User: What surface does this minibinder cover on its target, a DUF2141 domain-containing protein from Alteromonadales?

Target: MNKLQGLMFASMTLMATAAVADEGHELTVVVTGVSSAEGNIRAVLCQEDEQFPNVCEIRQVVPAAEGTVKIVFPDIPAGEYAFAAFHDANDDQRLNFSQNGMPAEGLIFSQDAMGRMGPPNFQDSAFELTDDQRILAAARYFE

Starting binder: QEVSYEELSPEQRRLYDGIGMAVAFNPPDATPEQFAEFKKRMEKFAKNLEVLRAVLEALQEGKSLAEVIELIKELEKKYQ

Predicted structure:
Amino acid sequence: MNKLQGLMFASMTLMATAAVADEGHELTVVVTGVSSAEGNIRAVLCQEDEQFPNVCEIRQVVPAAEGTVKIVFPDIPAGEYAFAAFHDANDDQRLNFSQNGMPAEGLIFSQDAMGRMGPPNFQDSAFELTDDQRILAAARYFE
Amino acid sequence: QEVSYEELSPEQRRLYDGIGMAVAFNPPDATPEQFAEFKKRMEKFAKNLEVLRAVLEALQEGKSLAEVIELIKELEKKYQ
């Protein structure tokens, strides 16, 4: 009669706890008043701790179309965001300016925000994303 | 020392706003210290059309903030 007593290391049962978290949401920005189909619209979606409107992780580039352009940001966590874009009509990836200092290309900000001494700040453009959502933003041209 | 936006002429406002937009959408190479100095100098020269136009042109050409600050310093000598 053999008693098998093996020294077994304690089995560590790793229970995968699925964190119940909201799935990412789809944000659709409906840009209105686009003046032409030339080039692209270059957009960012920024969080408060980023550098709105220039250094933000979430970006989209879509072909321009006259009138209305939809820009879709998939899989976005719930939170507070600001949207900025410009109509890069000559497709040089830069915002261009006329000799009088006005932007030569359309600008778009969430909340239709306008700044003084430059772009609006994050708080002027901020909106809350809580579910799949559509927002409107008008393109503004300065000539 | 500090000029309010409401004191600016329409042309000064357009150029000043344009410079802010240029920096924001076409960010130049810069350290945080260079951004702080640039902002201070832009406030100092907010009414000077020659400075404003030269700064906007340099930013549009893709110059670094170090280069833009030196441009402002050179232009400042004319107005001493």

Model: It covers hydrophobic strand residues, including the target's Phe86, Leu107 and Phe109, and the surrounding loops, mainly using its first helix. All structures and binding effects here are computed, not measured.

User: The first round puts phenylalanine in place of Asp17, in the binder's first helix. What happens?

Model: Predicted affinity rises sharply. Aspartate hydrogen-bonds to the backbone of target Met117, whereas phenylalanine lies against target Met102, Pro103, Met114, Met117, Gly118 and Phe142. This greasy patch apparently suits a ring better than a charge. The edited design becomes the reference, the best so far, on which edits build.

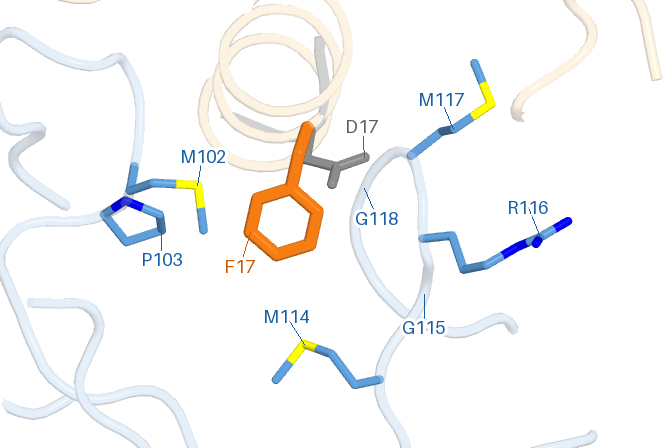
Phenylalanine in place of Asp17 near target Met102, Met114 and Met117, with the old side chain gray, the new orange and the target blue. In every panel, a dashed line is a polar contact in that particular model; the text counts only contacts that most of the models share.

User: What about methionine in place of Tyr16 in that helix, with phenylalanine in place of Leu56 in the third?

Model: The pair scores above the reference and is carried forward. Position 16 still meets target Met117, and 56 still meets target Phe97 and Gly101, while binder Leu59 loses a backbone hydrogen bond. The hydrophobic fit may improve, but neither edit can be credited alone.

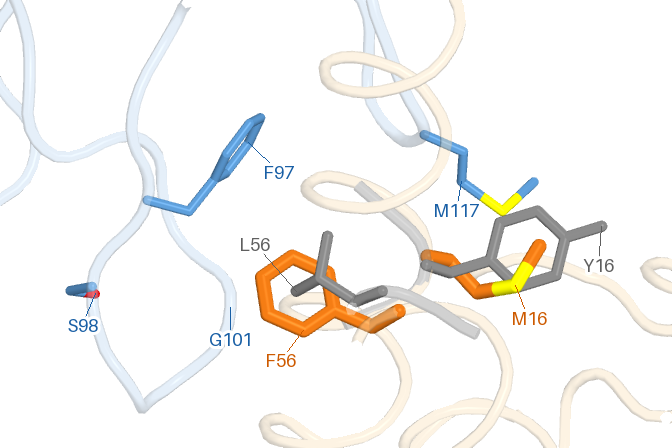
Methionine in place of Tyr16 and phenylalanine in place of Leu56, with target Met117, Phe97 and Gly101.

User: And isoleucine in place of Leu15 with glycine in place of Ala22, both in the first helix?

Model: That is a poorer predicted binder. Position 15 only grazes target Asn100 either way, but glycine gives up most of alanine's contact with target Phe97 and may also loosen the helix.

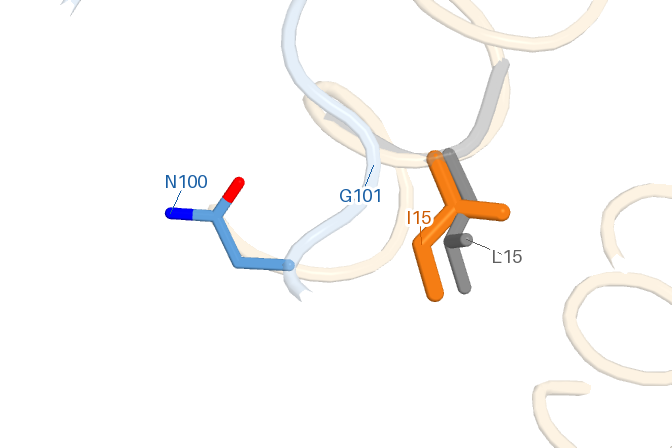
Isoleucine in place of Leu15, beside target Asn100 and Gly101.

User: Along the same helix, take phenylalanine in place of Leu15, leucine in place of Phe17, methionine in place of Ala24 and tyrosine in place of Phe25.

Model: Predicted affinity falls steeply. Phe15 rests more fully on target Asn100 and Gly101, but Leu17 keeps only target Met102 and Gly118. Met24 loses target Pro53, and Tyr25 loses target Leu107 and Phe109. Thinner hydrophobic packing is the likely cost.

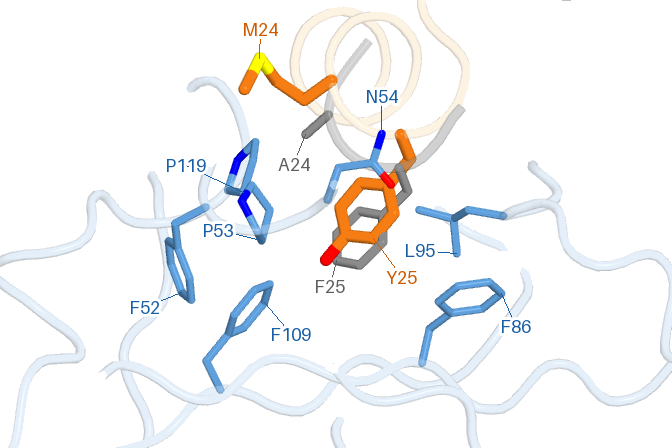
Tyrosine in place of Phe25 and methionine in place of Ala24, near target Pro53, Phe86 and Leu95.

User: How does glutamine in place of Glu6, in the binder's opening loop, fare?

Model: It scores level with the reference, which stays. The salt bridge to target Arg116 dwindles to a faint contact, so that charge pair seems to contribute little.

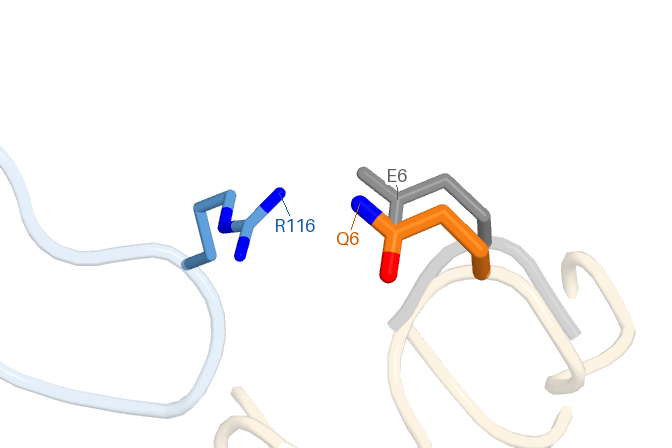
Glutamine in place of Glu6, beside target Arg116.

User: Arginine in place of Met21, in the first helix?

Model: It is far inferior by the score. Methionine nestles among target Phe97, Pro103, Leu107, Phe109, Gly118 and Pro119, while the arginine design cannot be placed reliably. Burying a charge there is probably costly.

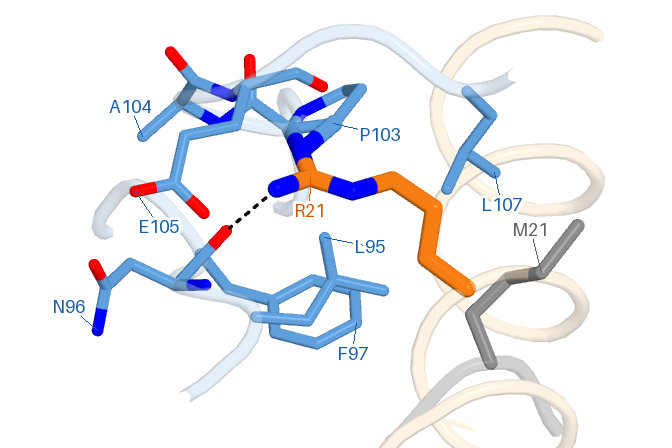
Arginine in place of Met21, near target Phe97, Pro103 and Leu107.

User: Staying in that helix, consider lysine in place of Leu15, glutamine in place of Gly18, tryptophan in place of Met21 and histidine in place of Phe25.

Model: This scores far below the reference. No trustworthy arrangement emerges, so the new contacts are unknown. Bulk at 21, polarity at 25 or crowding at 18, where glycine skims target Phe97 and Gly101, could each contribute.

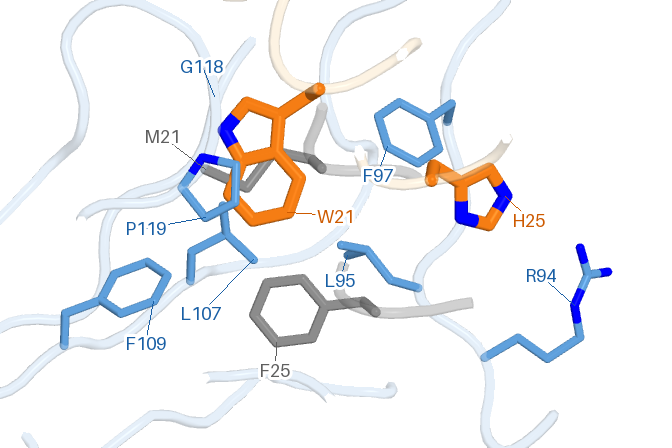
Tryptophan in place of Met21 and histidine in place of Phe25, near target Leu95, Phe97 and Phe109.

User: What does phenylalanine in place of Met21 do alone?

Model: Predicted affinity is about unchanged, and methionine stays. The ring keeps methionine's partners and adds target Leu95 and Met114, so a wider reach need not bring a gain.

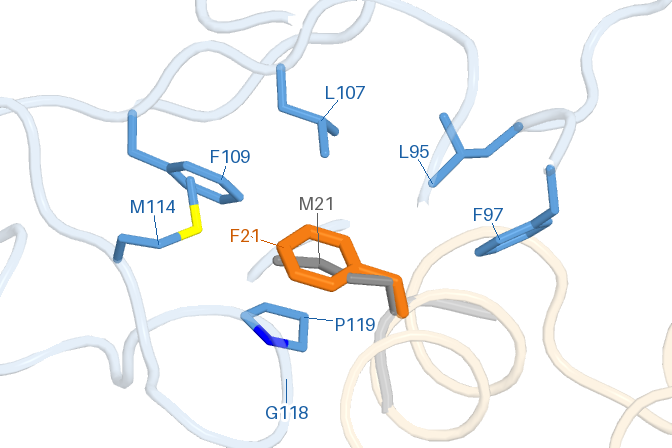
Phenylalanine in place of Met21, among target Leu95, Phe97, Leu107 and Phe109.

User: And leucine in place of Met21 with serine in place of Ala24?

Model: The score is much the same, so neither is kept. Leucine retains all methionine's partners except target Phe109. Serine, like alanine, sits against target Pro53 and Pro119, its backbone hydrogen-bonded to target Asn54. Similar size probably makes both tolerable.

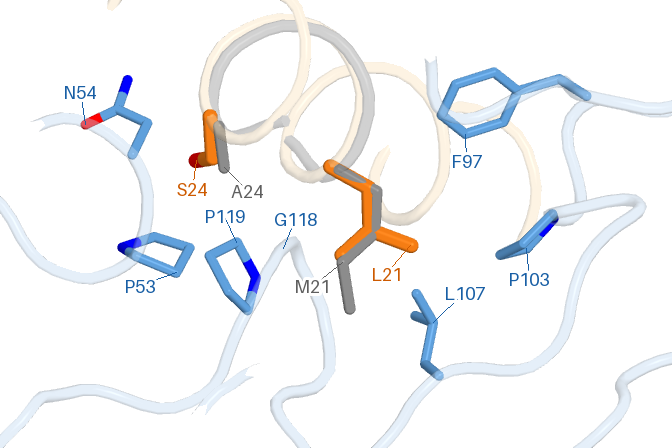
Leucine in place of Met21 and serine in place of Ala24, near target Pro53, Leu107 and Pro119.

User: Take leucine in place of Tyr5 and isoleucine in place of Leu8 in the opening loop, plus valine in place of Ala22 and tyrosine in place of Phe25.

Model: The result is a much poorer predicted binder. The loop loses its hold on target Arg116 and Met117, though Val22 still meets target Phe97. Tyr25 gains target Asn54 but leaves target Phe86, Leu107 and Phe109. Its hydroxyl may be unwelcome in that nonpolar pocket, although this edit is not isolated.

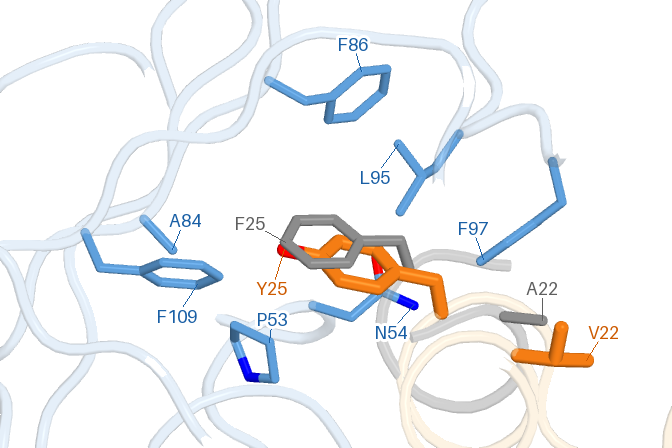
Tyrosine in place of Phe25 and valine in place of Ala22, near target Phe86, Leu95 and Phe97.

User: Aspartate in place of Glu6?

Model: Predicted affinity holds steady, and glutamate remains. The shorter acid still forms the salt bridge with target Arg116; the position seems permissive.

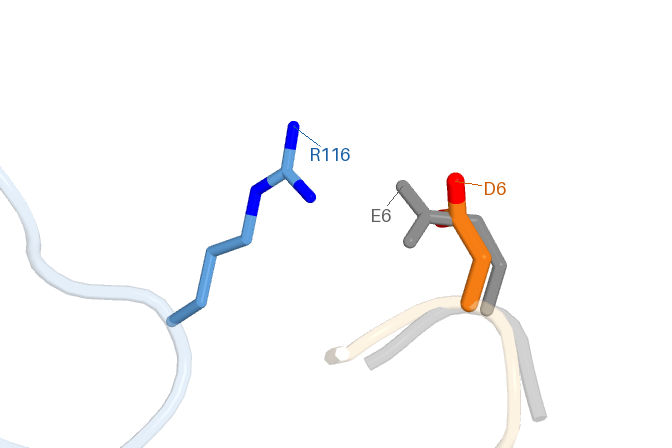
Aspartate in place of Glu6, beside target Arg116.

User: What of glutamate in place of Tyr5, tyrosine in place of Phe17 and, in the third helix, glutamine in place of Leu59 and alanine in place of Gln60?

Model: Together they are inferior by the score. Tyr17 keeps phenylalanine's partners and hydrogen-bonds to the backbone of target Met114, while position 59 still just brushes target Arg94. However, Glu5 loses target Met117, Ala60 loses target Phe97 and binder Phe25 slips off target Pro53, which may outweigh the added bond.

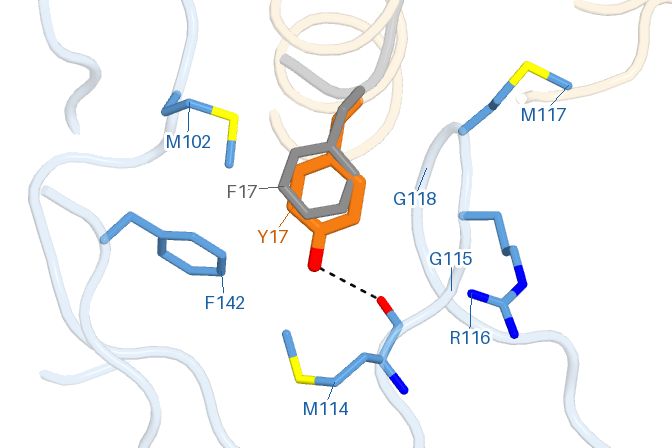
Tyrosine in place of Phe17, near target Met102, Met114 and Phe142.

User: Tyrosine in place of Leu8, with leucine in place of Arg14 in the first helix?

Model: Predicted affinity falls. Tyr8 makes fuller contact with target Met117, but Leu14 only skims target Met102, where arginine's long side chain rests. That loss may be the cause.

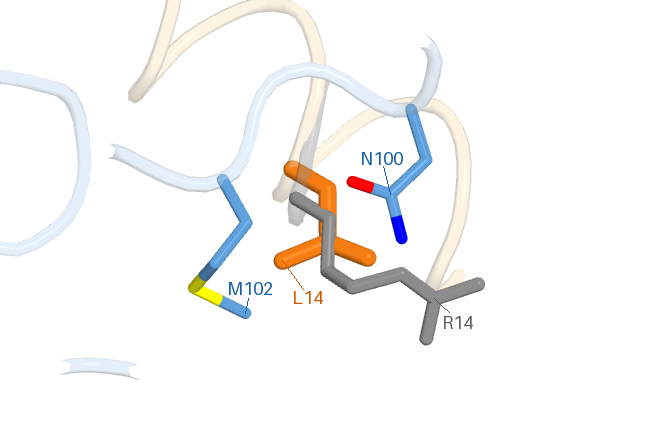
Leucine in place of Arg14, beside target Asn100 and Met102.

User: Suppose we have leucine in place of Tyr5, aspartate in place of Arg14, tyrosine in place of Phe17 and serine in place of Phe56.

Model: That scores below the reference. Positions 5 and 14 keep their partners, and Tyr17 again bonds to the backbone of target Met114, though binder Glu6 loses its salt bridge. Small, polar Ser56 no longer covers target Phe97, a plausible cost.

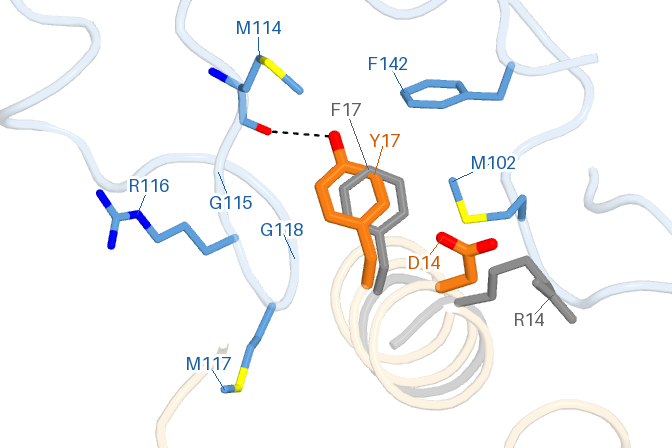
Tyrosine in place of Phe17 and aspartate in place of Arg14, near target Met102, Met114 and Met117.

User: How about aspartate in place of Tyr5 and, in the first helix, serine in place of Gly18, threonine in place of Ala22 and glycine in place of Asn26?

Model: It is a poorer predicted binder. Asp5 takes over the salt bridge to target Arg116, Ser18 hydrogen-bonds to the backbone of target Gly101, and Thr22 stays on target Phe97. But Gly26 trades asparagine's hold on target Arg94 and Leu95 for a backbone bond to target Asn54, and binder Met21 loses target Phe97 and Pro103. The polar gains apparently fail to compensate.

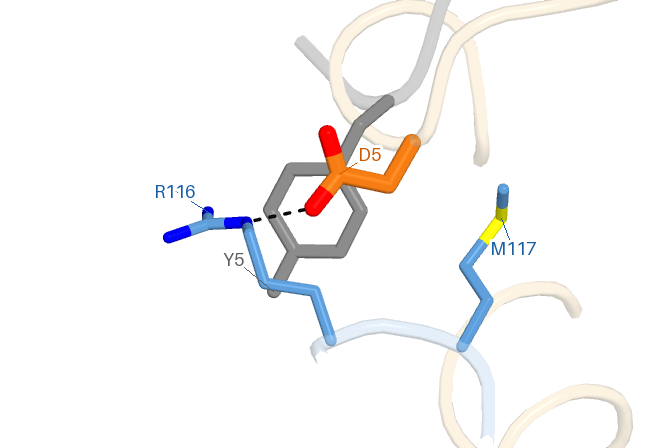
Aspartate in place of Tyr5, beside target Arg116 and Met117.

User: Consider glutamine in place of Pro27 just past the first helix, lysine in place of both Pro32 and Ala36 in the second, and phenylalanine in place of Leu75 in the fourth.

Model: This is superior by the score, and all four are kept. Unlike proline, which scarcely reaches target Asn54, Gln27 hydrogen-bonds to it through its backbone. Lys32 makes a new bond to the backbone of target Asp49, and binder Phe35 now meets target Gln51 and Asn54. Lys36 and Phe75, like their predecessors, make no lasting target contact. Engaging this acidic, polar loop may explain the gain.

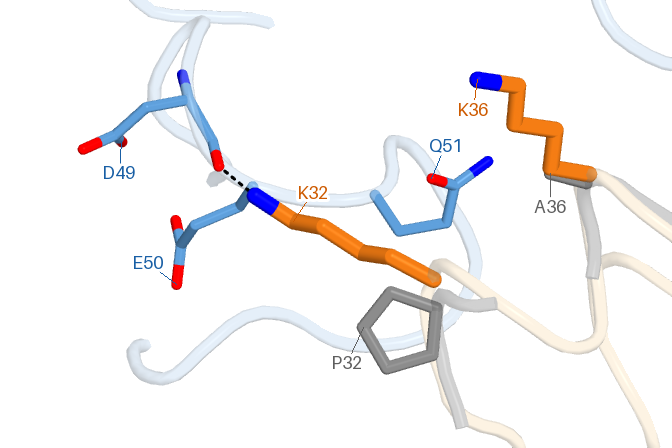
Lysine in place of Pro32 and of Ala36 near target Asp49, Glu50 and Gln51, with the old binder overlaid on the new pose.

User: Which design is best overall?

Model: That last one, which scores far above the start and has a confidently modelled interface. It carries Met16, Phe17, Gln27, Lys32, Lys36, Phe56 and Phe75.

Final binder: QEVSYEELSPEQRRLMFGIGMAVAFNQPDATKEQFKEFKKRMEKFAKNLEVLRAVFEALQEGKSLAEVIELIKEFEKKYQ

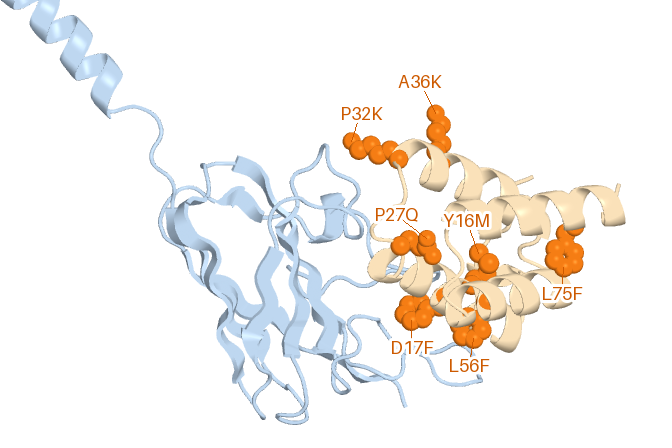
The final complex, target pale blue and binder pale orange, with side chains that differ from the start as orange spheres.

User: What does this target want from a binder?

Model: The predictions favor a hydrophobic helix face built on binder positions 17, 21 and 25. Phenylalanine at 17, against the target's methionine-rich patch, is the one gain traced to a single edit. Position 21 accepts methionine, phenylalanine or leucine near target Leu107. Phenylalanine at 25 fills the pocket by target Phe86 and Phe109.

Evidence from combined edits also favors small residues at 18 and 24, alanine at 22, a large hydrophobe at 56 over target Phe97, and hydrogen bonds to the target loop from Asp49 to Asn54. The salt bridge at 6 looks optional. The predictions argue against charge at 17 or 21 and, less firmly, against polar rings at 25 or trading hydrophobic packing for extra polar contacts.